Nanobody variants against a bacterial nucleotidyltransferase domain protein

The target was a bacterial polymerase beta nucleotidyltransferase domain-containing protein, possibly just one domain of it: MERRIAQALEPRDEVLEAYLFGSQATGAAQAHSDIDIAVYVDEARLVQSGYGYAAELAAHLMGALGTNEIDVVLLNRAPPVLYHRVLRDGRRILARDLRATTTREGYALSRYCDFLPQLSKMHAARRAAGSRAR

The starting binder was a 122-residue nanobody (VHH): EVQLVESGGGLVQPGGSLTLSCAASGSTSSIRLTAWYRQAPGKKRELVAGIASDGSTFWMDSVKGRFTISRDNAKNSVYLQMNSLRAEDTAVYYCAAGLNPYAVRFSGYDYWGQGTLVTVSS

This is the structural model for those sequences.
Amino acid sequence: MERRIAQALEPRDEVLEAYLFGSQATGAAQAHSDIDIAVYVDEARLVQSGYGYAAELAAHLMGALGTNEIDVVLLNRAPPVLYHRVLRDGRRILARDLRATTTREGYALSRYCDFLPQLSKMHAARRAAGSRAR
Amino acid sequence: EVQLVESGGGLVQPGGSLTLSCAASGSTSSIRLTAWYRQAPGKKRELVAGIASDGSTFWMDSVKGRFTISRDNAKNSVYLQMNSLRAEDTAVYYCAAGLNPYAVRFSGYDYWGQGTLVTVSS
């Protein structure tokens, strides 16, 4: 599966790195599990906006892989918690320039660490609201 | 909250045409992506075509050149013009709306319509 995804992405020069994540990356996939793919792209090369690009890429991958159970995440616009989850639980399957890729991964981890205090506040607020029997 | 209602389905002969409509109501300004899916009997639901809030479009190869997608922002509606219909296009067609500008998820679209049946039969 990873080789087929990488082959489908290889001709797309705008894709700088890609990751397989979720249950497919951990080997815990069930028969009906989605294929979770995250990409980081060179936005200067895009013909379409980020919305249209992600949708077009998903359609391309569905055709290339012969399945409709594909989720595509555009990491350029992803929230820090999601980007960190991709890096923690995922597997990198494509990188054009590993030095540049690992630099971006380091920046993503830094953004996640800066977000942690805000996340703790949100969790405390959610527990308080839940205990009031919402 | 968004509600989606499909219409325009029906029975048509091979080579014929149909226009499907997806009317959105509620918090429609938050919609970033509208897509058509279809599900044939005994098969999994599959993507057909879609249109993003910026007007960009995408298609599966099986419908390229035969189907056209468009949007009327004043009516909060998306249209799927289906031409040169084939028996393999027989399915229930669903409209789906996504609010997330950074992800396309098969199971992650936020809202779905009830579906409209298209039957292509000679």

The site combined a helical face of the target, including Y51, A55, E56, A59 and M62, with the N68 and E69 loop and the adjoining strand around D71. The binder's CDR1, CDR2 and framework lay against the helix, while CDR3 followed the loop and strand. Numbering is sequential along each chain and follows no antibody scheme. All structures and effects on binding were computed estimates, and none was measured.

The first candidate was F106H in CDR3. Here the substitution lowered predicted binding. Binder F106 had rested against target N68 and E69 and made a backbone hydrogen bond to D71. With the smaller, more polar histidine, the binder could not be placed reliably, so the cause remained unclear. The starting design was kept.

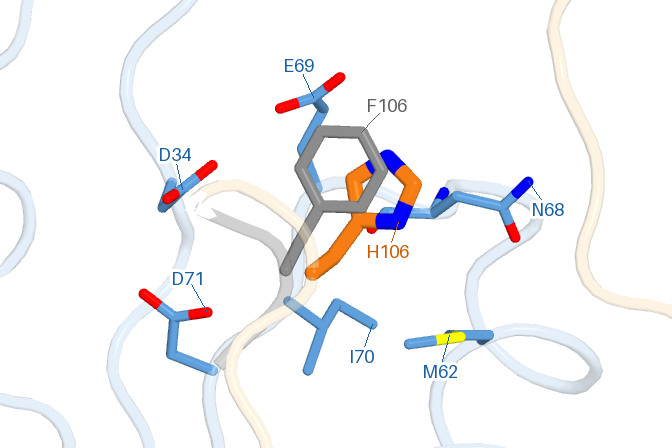
F106H beside target N68, E69 and D71, with the old side chain in gray, the new one in orange and target residues in blue. In every panel, a dashed line is a polar contact in that particular model; only those that persist from model to model count as bonds in the text.

The next candidate paired S53L in CDR2 with Y102A in CDR3, and amounted to a predicted setback. Binder S53 had no stable contact, whereas Y102 had lain against target R77, A78, P79 and L82 and shared a backbone hydrogen bond with L74. No dependable complex emerged. Losing the ring's packing was a plausible cause, though the new leucine could also have contributed.

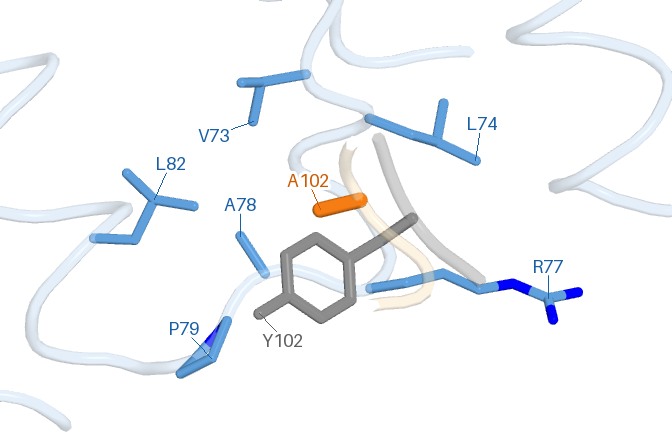
Y102A near target L74, R77, A78, P79 and L82.

The D54T variant showed reduced binding in the prediction. Binder D54, in CDR2, had only grazed target S49. Threonine removed a negative charge and added a branch near the backbone, and the binder's position became uncertain. So faint a contact did not explain the loss.

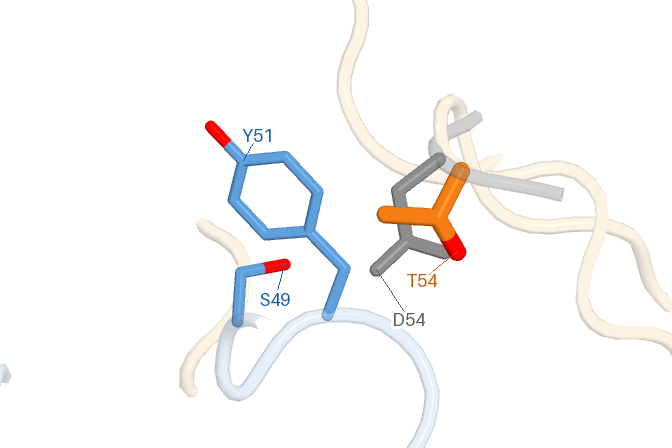
D54T beside target S49 and Y51.

With the starting design still the baseline, Y102E, F106R and S107R together lowered computed affinity. They put charges in place of the binder's Y102 ring, near target P79 and L82, and its F106 ring, near target N68 and E69, and removed the serine bonded to target D34. Arginine might seem suited to this acidic region, but no convincing arrangement was found.

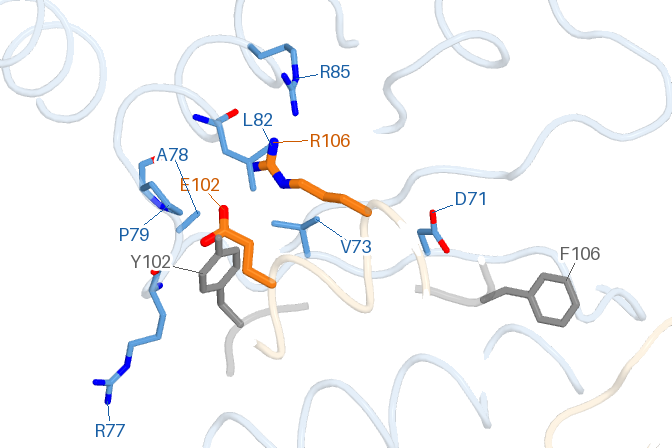
Y102E and F106R overlaid on the earlier pose, near target D71, R77, P79, L82 and R85.

F106E alone could be thought of as a predicted upgrade. The glutamate lay against target N68 and hydrogen-bonded to it, and their backbones bonded as well. A polar side chain apparently suited this loop despite the like charge of target E69 nearby. The whole binder also shifted: its framework gained hydrogen bonds from K44 to the target G66 backbone and from D61 to target H60, plus a salt bridge from K64 to target E56. CDR1 lost its packing on target Y51 and A55, and binder S56 lost its bond to target Q48. Binder Y102 now met target Y51, and binder S107 bonded to target E69. This became the best design so far.

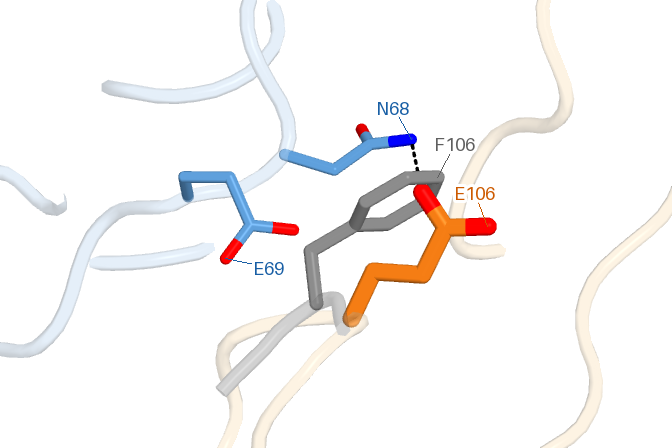
F106E beside target N68 and E69, with the old binder overlaid on the new pose.

A candidate with Y102W, A103F and E106A was predicted to bind less avidly than the best design so far. Binder W102 stayed against target Y51 and F103 leaned on target D71, but A106 no longer held target N68. Binder K44, K64 and R105 lost bonds to target G66, E56 and D71, respectively. New contacts, including CDR2 hydrogen bonds to target S49 and G52, apparently did not compensate.

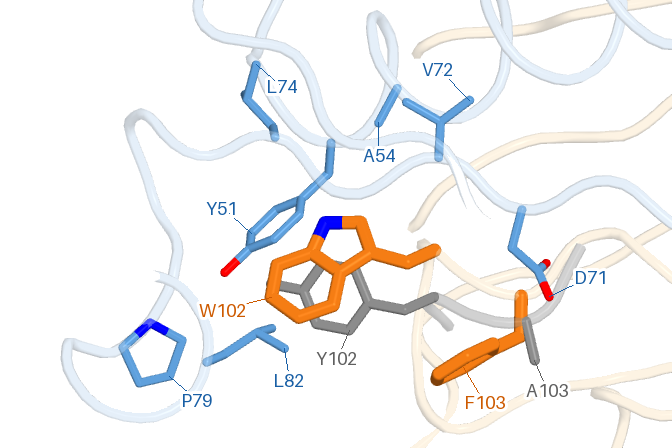
Y102W and A103F near target Y51, D71 and V72.

Next came A52L in CDR2 with P101M and S107Y in CDR3. Here predicted binding fell sharply. Binder A52 and P101 had both sat against target Y51, and binder S107 had hydrogen-bonded to target E69. Each replacement was larger, and losing proline also freed the loop backbone. Crowding or a changed loop shape was possible, but there was no trustworthy complex to inspect.

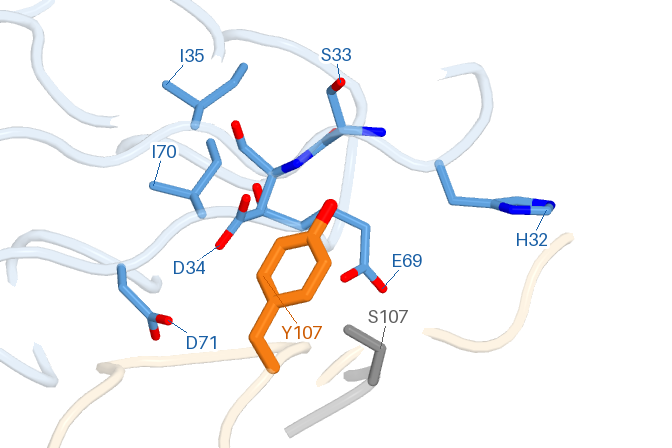
S107Y overlaid on the earlier pose, near target D34, E69 and D71.

The summary for E106A with G108R was a predicted setback. Binder A106 kept the backbone bond to target N68 but lacked glutamate's additional hydrogen bond and packing, and binder K44 let go of target G66. Binder G108 had made no lasting contact, and arginine there only brushed target D71. This suggested that the side chain at 106 mattered, although its effect was not isolated.

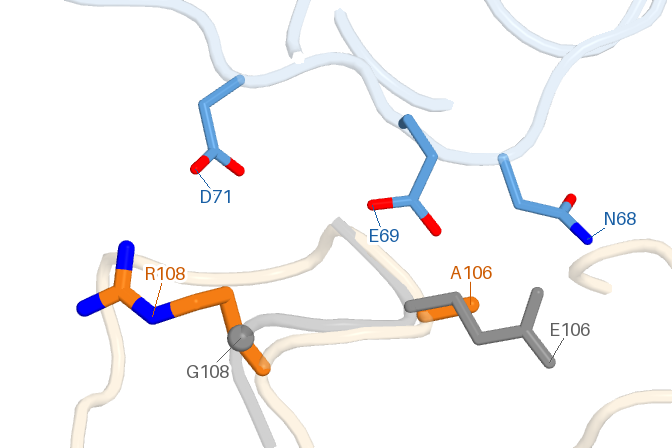
E106A and G108R near target N68, E69 and D71.

The variant combining R32V, F58I and Y102N, one in each CDR, showed greatly reduced modelled binding. Binder F58 had covered target A55 and E56, while target Y51 had met binder Y102 and, faintly, R32. The new binder had no reliable placement. Removing aromatic surface from the helical face may have been costly, but no single substitution could be blamed.

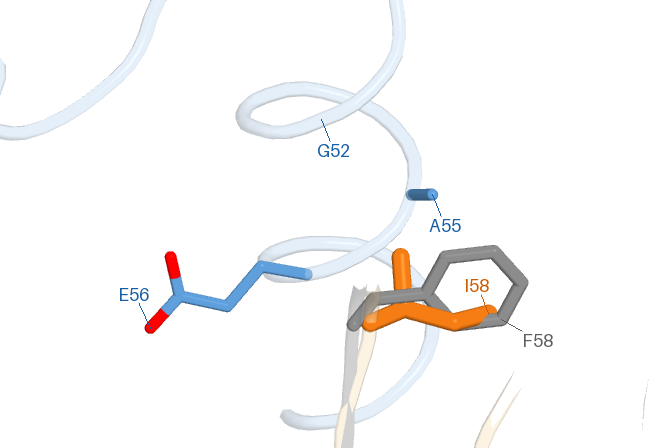
F58I overlaid on the earlier pose, beside target G52, A55 and E56.

Against the best design so far, S107Y alone lowered predicted affinity by a large margin. The binder's serine had hydrogen-bonded to target E69 through both backbone and side chain. Tyrosine also carries a hydroxyl, but at the far end of a bulky ring, probably too far out to do the same job. No credible complex formed in the model.

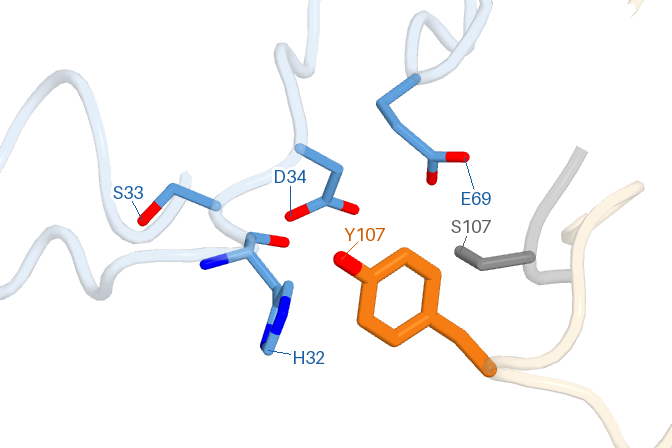
S107Y overlaid on the earlier pose, near target H32, S33, D34 and E69.

Y102R with A103F counted as an upgrade to predicted binding. Binder R102 exchanged tyrosine's packing on target Y51 for light contact with Y51, D71 and V73. Binder F103, like the alanine before it, only skimmed target D71. Elsewhere, binder K44 lost its bond to target G66, and binder D61 approached the like-charged target E56. A positive charge near target D71 might have helped, but the contacts did not account for the gain. Both substitutions were carried forward with F106E.

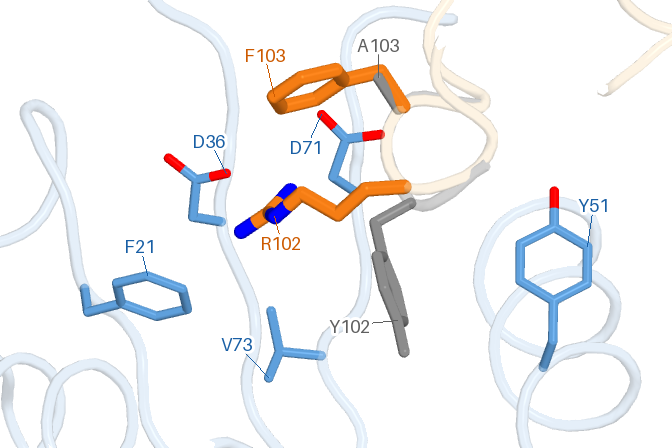
Y102R and A103F near target Y51, D71 and V73.

The S56Q and R102H candidate was expected to bind less avidly than this new best design. Binder S56 had rested on target Y51. Glutamine kept that contact and added hydrogen bonds to target S49 and the G52 backbone, while binder T57 gained a backbone bond to target Q48. Binder H102 remained only loosely against target Y51 and D71. The richer contacts did not explain the decline, which might have reflected the loss of arginine's charge.

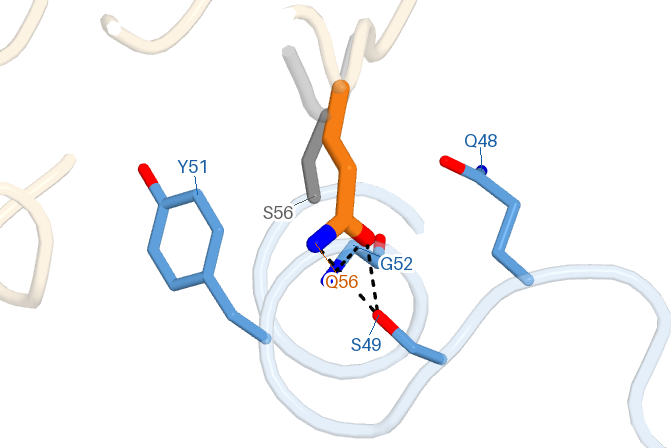
S56Q beside target Q48, S49, Y51 and G52.

S56F was then combined with F103Y. Here computed binding dropped steeply. A large ring replaced the binder's small serine beside target Y51, and a hydroxyl was added to the ring near target D71. Either might have crowded the interface, but the predicted complex was too uncertain to tell.

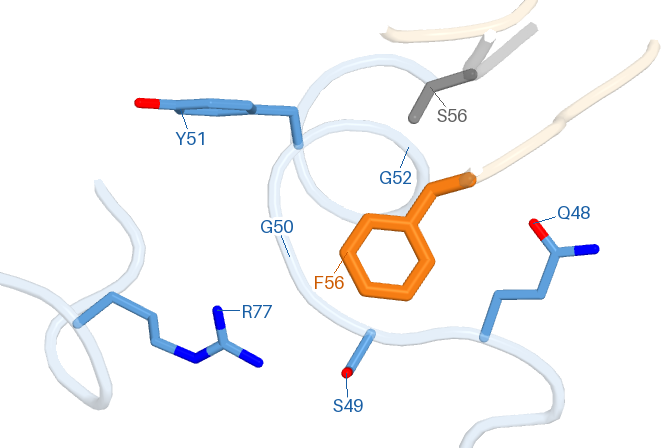
S56F near target Q48, S49, Y51 and G52.

T57L, F58W and R102Y added up to a predicted setback. Binder L57 made a backbone hydrogen bond to target Q48, which threonine had scarcely reached. Binder W58 extended the packing on target A55 and E56 to A59, and Y102 returned to target Y51. The contacts gave no clear reason for the loss, though this was another candidate that gave up R102 and fared worse.

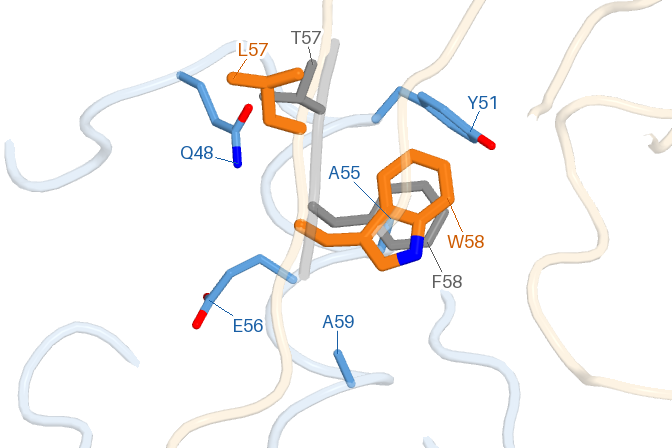
F58W and T57L near target Q48, A55, E56 and A59.

The F58T variant showed much weaker predicted binding. The binder's phenylalanine had lain across target A55 and E56, and with threonine no well-defined complex remained. An alanine on a helix leaves room for a broad ring, and a short, polar side chain probably could not cover that surface. This reading also fitted the earlier combinations, in which the tryptophan candidate stayed in place and the isoleucine candidate did not.

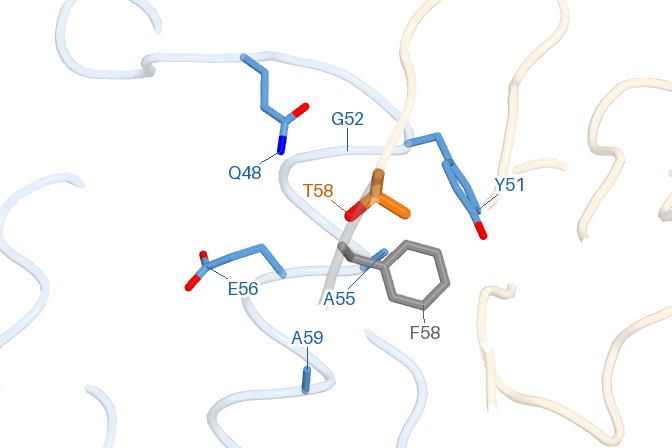
F58T beside target A55, E56 and A59.

Relative to the best design so far, E106N greatly lowered modelled affinity. Binder E106 had packed against and hydrogen-bonded to target N68. Asparagine can also form hydrogen bonds, but it is shorter and uncharged, and the binder's placement became unreliable. Polarity alone therefore seemed insufficient, with glutamate's reach or charge probably mattering too.

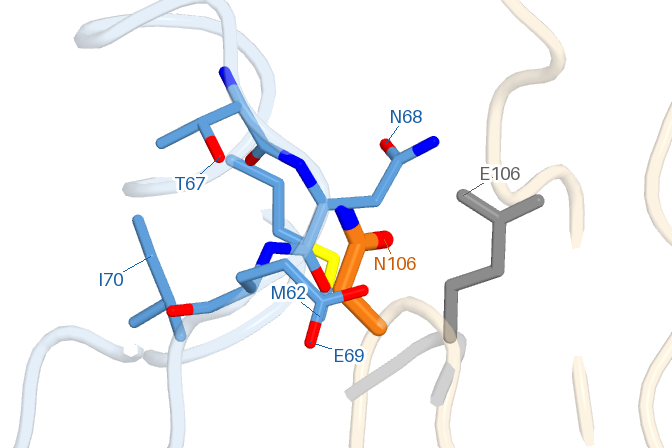
E106N overlaid on the earlier pose, near target T67, N68 and E69.

A52F, T57N and W59F, all in CDR2, could be read as a predicted upgrade. Binder A52 had packed only against target Y51, whereas F52 spread across Y51, G52 and A55. Binder N57 gained a backbone hydrogen bond to target Q48, and F59, like the tryptophan, hardly met target A59. Binder P101 lost a backbone bond to target Y51. The ring at 52 plausibly filled space above the helix's small glycine and alanine, but the gain belonged to the set, and all three were kept.

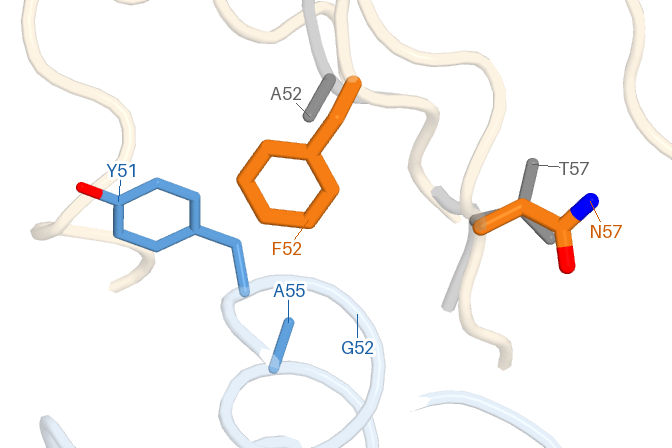
A52F and T57N near target Y51, G52 and A55.

The N57F and S107D candidate was predicted to bind less avidly than the best design so far. Binder F57 retained the backbone bond to target Q48. Binder D107, however, lost serine's hydrogen bonds to target E69 and set a negative charge beside it. Binder V104 and R105 also lost their backbone bonds to target D71, while binder M60 took over from L47 against target A59. Repulsion may have loosened CDR3, although a cost from N57F was not excluded.

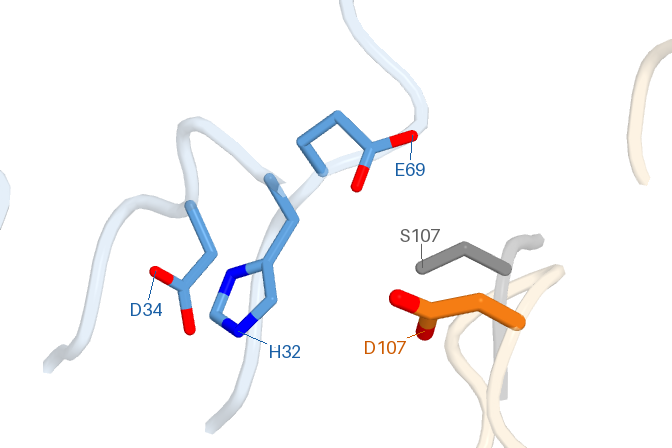
S107D beside target H32, D34 and E69.

The best design overall carried A52F, T57N, W59F, Y102R, A103F and F106E. It was predicted to bind far better than the start, with moderate confidence in the modelled interface.

Its sequence was: EVQLVESGGGLVQPGGSLTLSCAASGSTSSIRLTAWYRQAPGKKRELVAGIFSDGSNFFMDSVKGRFTISRDNAKNSVYLQMNSLRAEDTAVYYCAAGLNPRFVRESGYDYWGQGTLVTVSS

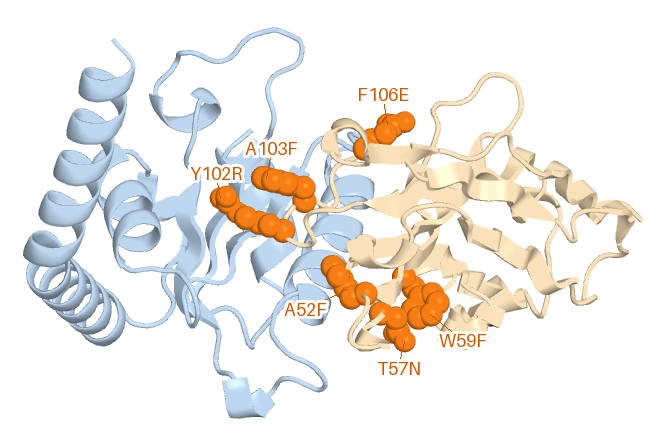
The whole final complex, with the target in pale blue, the binder in pale orange and side chains that differ from the start as orange spheres.

On the target's helical face, the predictions favored aromatic cover from CDR2, with binder F58 over target A55 and E56 and binder F52 over target Y51, G52 and A55. Of the two, only F58 was tested alone. Binder P101 and V104 added nonpolar packing on that helix, and binder N57 made a backbone bond to target Q48. The framework took part as well, with L47 against target A59 and M62, R45 bonded to target N68, D61 to target H60, and K64 paired with target E56.

Along the target's acidic loop and strand, the predictions favored closely fitted polar residues in CDR3: glutamate at 106 for target N68, a small serine at 107 for target E69, and the unvaried R105, which formed salt bridges with target D34 and D71. Binder R102 and F103 were favored as a pair, with F103 finally resting on target D71. The predictions argued against shrinking binder F58, replacing E106 with a shorter neutral residue, or putting bulk, and probably negative charge, at 107. Added contacts alone were a poor guide, since several candidates gained them and still fell in predicted binding.